# Designing a minibinder for the bacterial UPF0235 protein A3G31_00635

Target sequence: MQKTLLKIKVTPRSSKNEVKELSDGVLRIRLTSPPTEGKANEHLVKFLAEIFNIKKSDIRIVSGFKSREKLVEISAKSIQIPTIKKV

Starting binder: QNIDSFYGFKPKPPQLPEKGLKLTKEELEVVEEYEYYLRFYKNKLERMKNAKVKPSLSEVGRTMLQYIIVKQQFEKFVKEIQKRARLRAANQ

All structures and binding effects here are computer predictions, not measurements.

## Mutant 1

Q: Would changing binder Pro11 to Asp and Lys71 to Tyr make a stronger or a weaker candidate for binding?

A: Stronger, by prediction. Pro11 only grazes target Glu21, whereas Asp11 pairs its backbone with target Leu22 and hydrogen-bonds to the backbone of Asp24 and Gly25. Proline lacks an amide hydrogen, so removing it may help strand pairing. On helix 3, Tyr71 gives up the lysine's salt bridge to target Glu21 and finds no lasting partner. The binder also shifts, and neither replacement can be credited alone. This mutant becomes the template, the best design so far, on which further replacements are made.

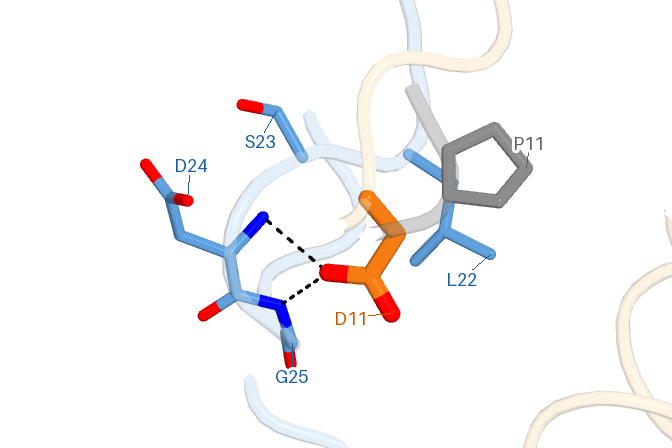
Pro11 to Asp, old binder overlaid on the new pose, with the old side chain gray, the new orange and target Leu22 through Gly25 blue. These views use one predicted model apiece and draw its polar contacts as dashes; some don't hold up in repeat predictions, and the text doesn't count them.

## Mutant 2

Q: Relative to the template, is the Leu65 to Gln mutant a tighter or a looser binder?

A: Looser, as modelled. Both side chains reach from helix 3 to target Phe52 and Ile79, but a polar amide probably suits this oily patch poorly. Binder Arg62 also loses hold of target Ser78 and Ile79. Leu65 stays.

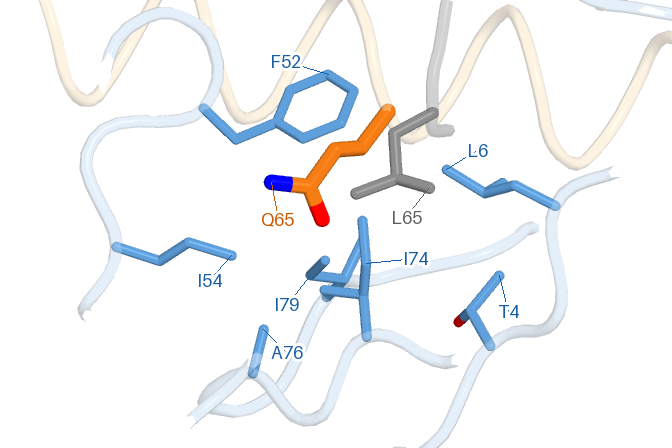
Leu65 to Gln, among target residues including Leu6, Phe52 and Ile79.

## Mutant 3

Q: Is binding gained or reduced by changing binder Glu29 to Lys?

A: Neither; predicted binding is about unchanged. The charge reversal on helix 2 removes a salt bridge to target Lys85, which also loses touch with binder Val30. The bridge apparently contributes little, and the template stands.

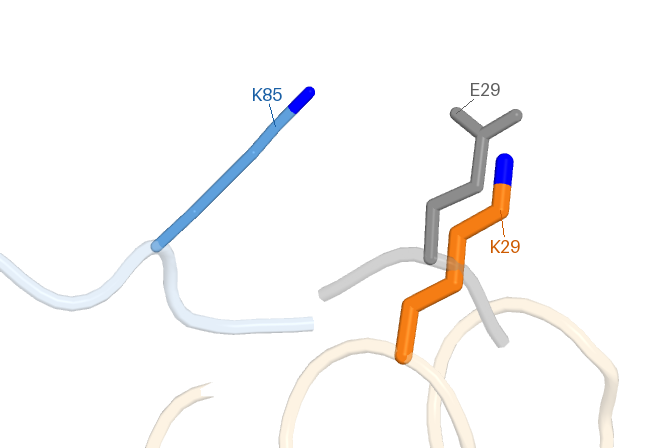
Glu29 to Lys, with target Lys85.

## Mutant 4

Q: Would Tyr41 to Phe with Gln66 to Ser make the binder a stronger or a weaker candidate?

A: Stronger, the prediction suggests. Phe41 on helix 2 rests on target Pro82 as tyrosine does, and Ser66 on helix 3 keeps the hydrogen bond to the backbone of target Gln80, so these contacts do not explain the gain. Elsewhere, binder Gln72 picks up target Lys7 and binder Asn2 meets target Ile51, while binder Ser5 and Phe6 leave target Val19. Both replacements enter the template.

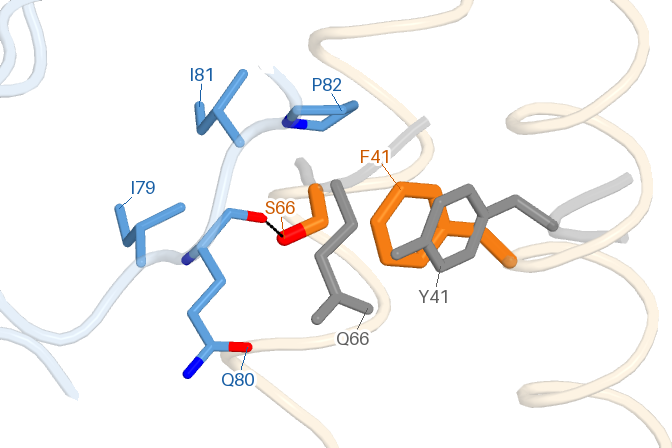
Tyr41 to Phe and Gln66 to Ser, with target Ile79 through Pro82.

## Mutant 5

Q: Does the Glu75 to Tyr mutant bind more tightly or more loosely than the template?

A: More tightly, as computed. Glu75 on helix 3 lies against target Asp24 and hydrogen-bonds to the backbone of Gly25. Tyrosine trades that bond for packing against both loop residues. It probably helps by offering a broad ring and removing a negative charge beside the aspartate. Tyr75 is carried forward.

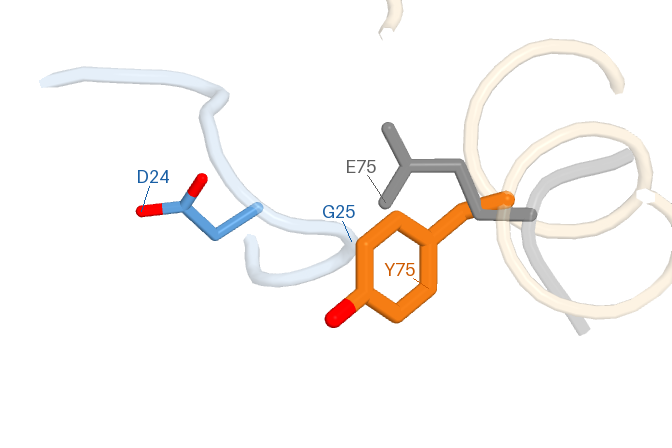
Glu75 to Tyr, with target Asp24 and Gly25.

## Mutant 6

Q: Is binding gained or reduced with binder Ser5 to Lys and Gly61 to Leu?

A: Greatly reduced, by prediction. Position 5 on helix 1 swaps faint contact with target Phe47 and Ile51 for faint contact with Asn17. Leu61 on helix 3 presses on target Ile51 and Phe52, which glycine hardly reaches, and binder Lys12 loses target Glu21. The added bulk may crowd the interface, though neither replacement is tested alone. Both are dropped.

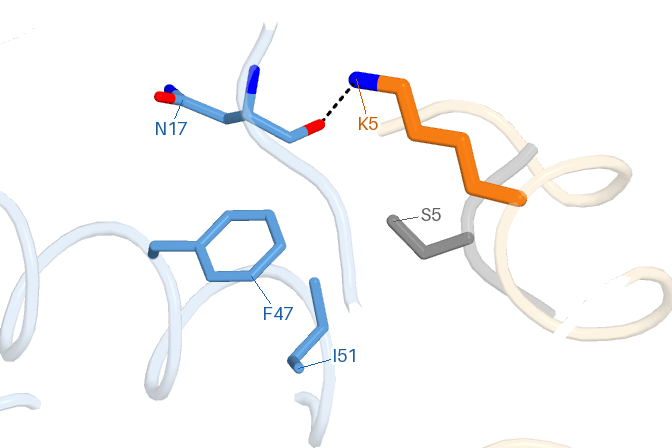
Ser5 to Lys, with target Asn17, Phe47 and Ile51.

## Mutant 7

Q: Would returning binder Phe41 to Tyr give a stronger or a weaker candidate?

A: Neither; it is predicted to be about equivalent. Either ring covers target Pro82, so the hydroxyl seems unimportant. This points to Ser66 as the likelier source of the gain in mutant 4. The template keeps Phe41.

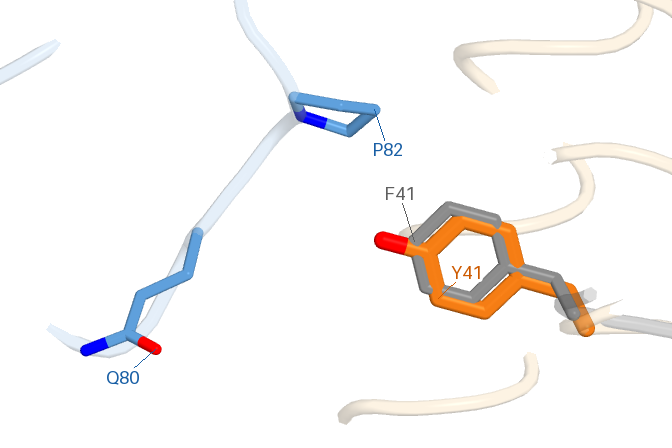
Phe41 to Tyr, with target Gln80 and Pro82.

## Mutant 8

Q: With Tyr71 to Leu and Tyr75 to Ala, is the binder tighter or looser than the template?

A: Far looser, as modelled. In the template, Tyr71 now leans on target Leu22, and leucine preserves that contact. Ala75 still touches target Asp24 but loses Gly25, while binder Gln72 stops packing against target Lys7. The smaller side chains probably cover this strand and loop less well. Both tyrosines stay.

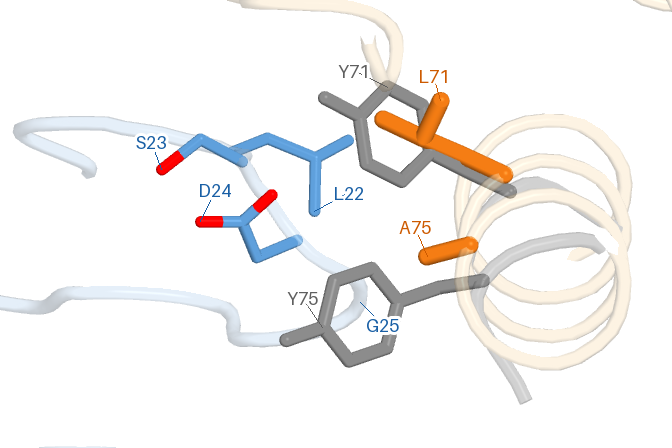
Tyr71 to Leu and Tyr75 to Ala, with target Leu22 through Gly25.

## Mutant 9

Q: Is binding gained or reduced with binder Glu33 to Met and Leu57 to Ala?

A: Reduced, according to the prediction. Met33 on helix 2 keeps the contact with target Ile84, and Ala57 on helix 3 settles against target Asn53, which leucine only brushes. The contacts offer no clear explanation, although binder Lys12 loses target Glu21. The template is unchanged.

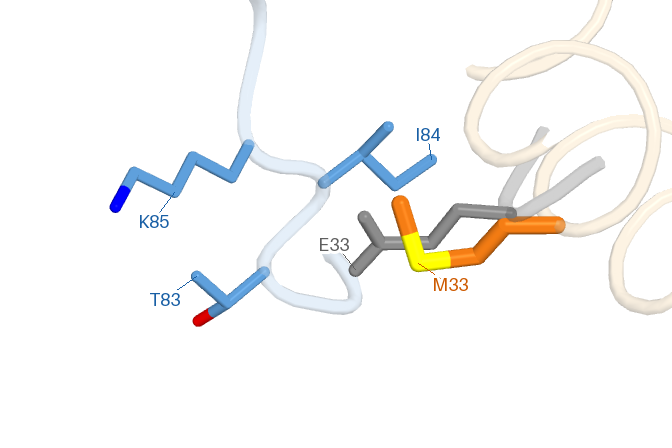
Glu33 to Met, with target Thr83, Ile84 and Lys85.

## Mutant 10

Q: Would a binder carrying Phe9 to Asp and Leu65 to Asp be a stronger or a weaker candidate?

A: Much weaker by prediction, and it cannot be placed reliably on the target. In the template, loop residue Phe9 covers target Val19 and Leu22, while binder Leu65 meets target Phe52 and Ile79. Burying charges against these hydrophobic patches is probably too costly. Neither replacement is kept.

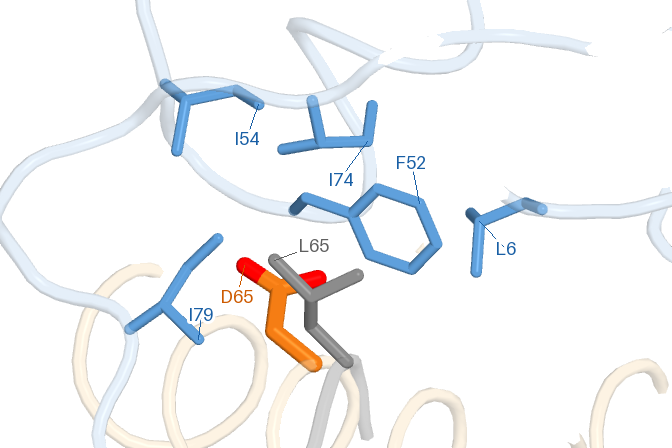
Leu65 to Asp, overlaid on the earlier pose, with target residues including Phe52 and Ile79.

## Mutant 11

Q: Compared with the template, do Asp11 to Ser and Tyr71 to Phe give a tighter or a looser binder?

A: Looser, as computed. Asp11 now sits against target Leu22, which serine scarcely reaches. Phe71 retains target Leu22 and adds Ser23, but binder Gln72 loses its packing with target Lys7. Reduced strand contact or the missing hydroxyl could be responsible. The template stands.

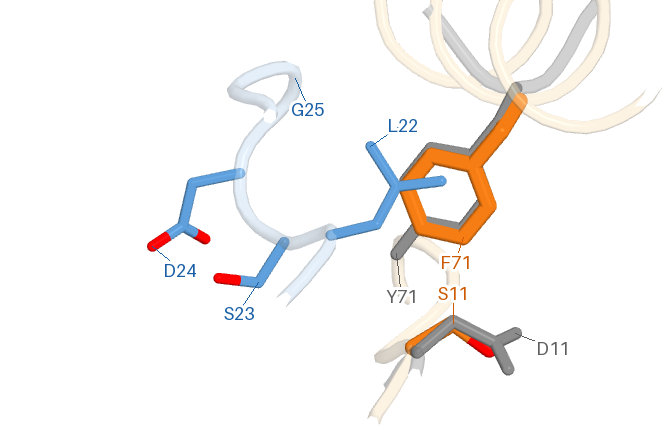
Asp11 to Ser and Tyr71 to Phe, with target Leu22 through Gly25.

## Mutant 12

Q: Is binding gained or reduced with binder Asn2 to Lys and Ser58 to Arg?

A: Predicted binding is reduced. Asn2 on helix 1 touches target Glu50 and hydrogen-bonds to its backbone, whereas lysine finds no stable partner despite its complementary charge. Position 58 on helix 3 only skims target Asn53 either way, so losing Asn2 is a plausible but unproven cause. Both replacements are dropped.

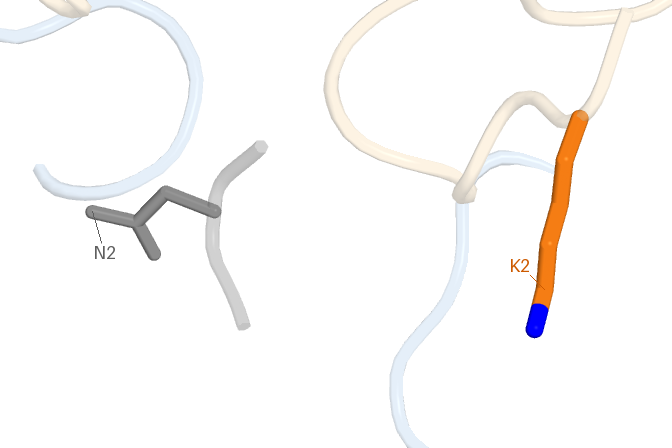
Asn2 to Lys, old binder overlaid on the new pose, with no target residue close enough to draw.

## Mutant 13

Q: Would binder Lys10 to Asn and Tyr75 to Glu make a stronger or a weaker candidate?

A: Far weaker, the modelling suggests. Asn10 keeps the backbone pairing with target Leu22, but Glu75 loses the tyrosine's hold on target Asp24 and Gly25. The binder shifts, and its Phe9 and Lys12 lose contacts along the target strand. This agrees with mutant 5 in favoring tyrosine, though Asn10 may contribute. The template remains.

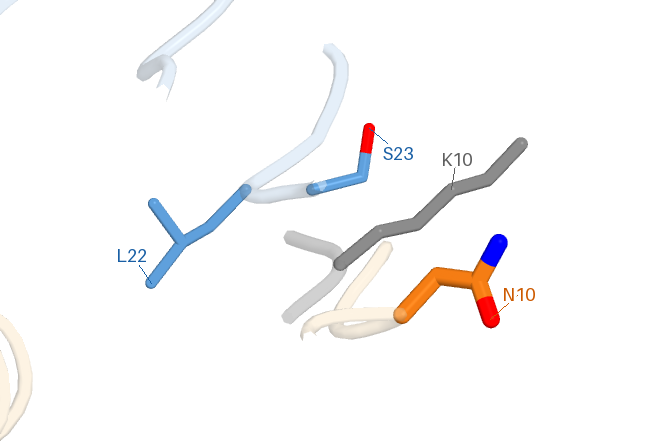
Lys10 to Asn, old binder overlaid on the new pose, with target Leu22 and Ser23.

## Mutant 14

Q: Is the mutant with Asp11 to Ala and Lys12 to Glu a tighter or a looser binder than the template?

A: Looser, by prediction. Ala11 still touches target Leu22, and Glu12 preserves the backbone pairing with it. However, Glu12 puts a negative charge near target Glu21, where the template has lysine, so repulsion is a likely factor. Neither replacement is adopted.

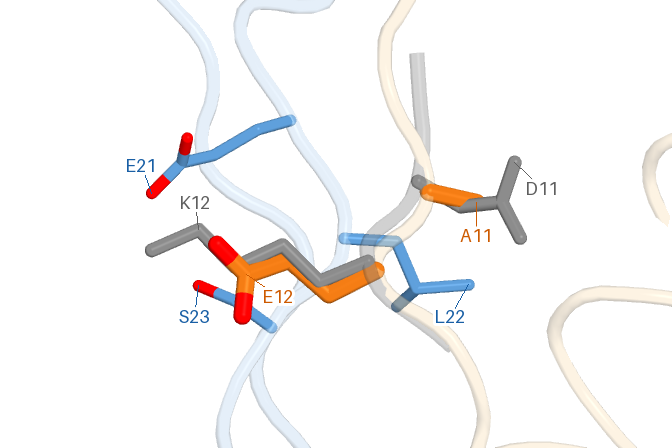
Asp11 to Ala and Lys12 to Glu, with target Glu21, Leu22 and Ser23.

## Mutant 15

Q: Is binding gained or reduced with binder Leu16 to Arg?

A: Reduced, as modelled. Neither side chain at this loop position makes sustained contact with the target, so the interface does not explain the loss. Leucine may support the binder's own fold, and it stays.

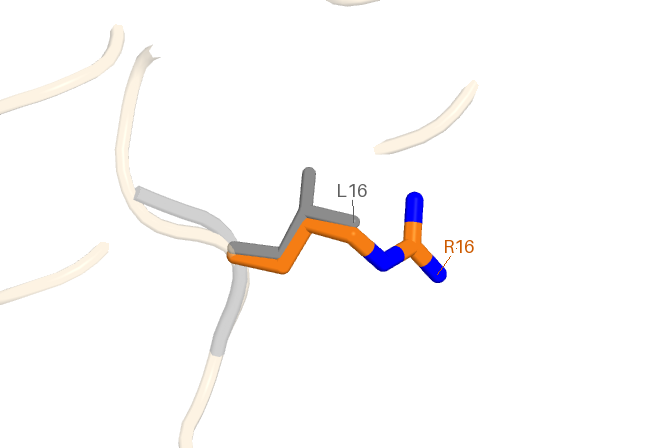
Leu16 to Arg, with no target residue near enough to show.

## Mutant 16

Q: Would changing binder Val30 to Thr give a stronger or a weaker candidate?

A: Neither; the predictions are about level. Valine on helix 2 touches target Lys85 and Val87, while the similarly shaped threonine keeps only Val87. As in mutant 3, contact with target Lys85 seems dispensable. The template keeps Val30.

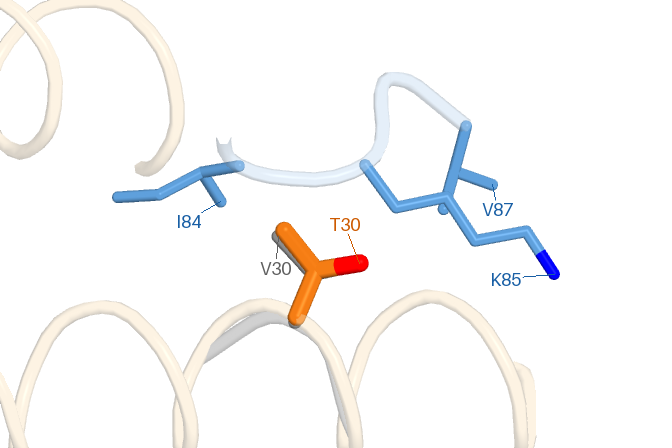
Val30 to Thr, with target Ile84, Lys85 and Val87.

## What this target wants from a binder

The best design is mutant 5, which carries Pro11 to Asp, Tyr41 to Phe, Gln66 to Ser, Lys71 to Tyr and Glu75 to Tyr. It is predicted to bind far better than the start, with a confidently modelled interface.

Final binder: QNIDSFYGFKDKPPQLPEKGLKLTKEELEVVEEYEYYLRFFKNKLERMKNAKVKPSLSEVGRTMLSYIIVYQQFYKFVKEIQKRARLRAANQ

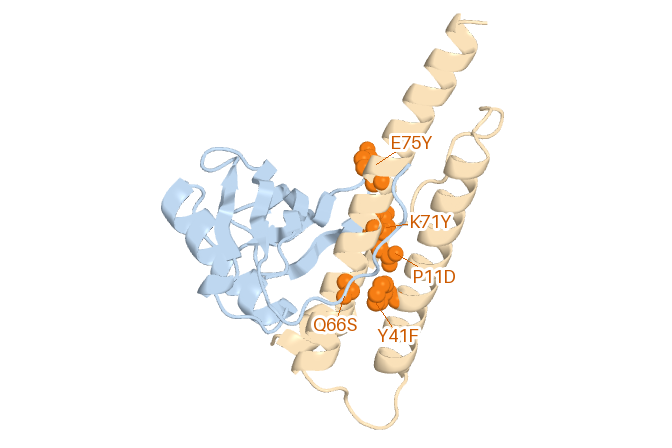
The final complex, target pale blue and binder pale orange, with side chains that differ from the start as orange spheres.

The predictions favor a binder strand at positions 10 to 12 that pairs with target Leu22, with Asp at 11 and Lys at 12, the latter beside target Glu21. Nearby, they favor hydrophobic Phe9 against target Val19 and Leu22, and polar Asn2 at target Glu50.

On helix 3, they favor nonpolar Leu65 against target Phe52 and Ile79, with binder Ile68 and Ile69 extending the hydrophobic face, and probably a small polar serine at 66. Binder Gln72 bonds to the target backbone, while aromatic Tyr71 and Tyr75 cover target Leu22, Asp24 and Gly25. Helix 2 lines target Pro82, Ile84 and Val87, and accepts either Phe or Tyr at 41.

The predictions disfavor polar residues at binder position 65, Glu at 75 and Arg at 16. Paired replacements also suggest avoiding acids at 9 and 12, bulk at 61, and smaller side chains at 71 and 75.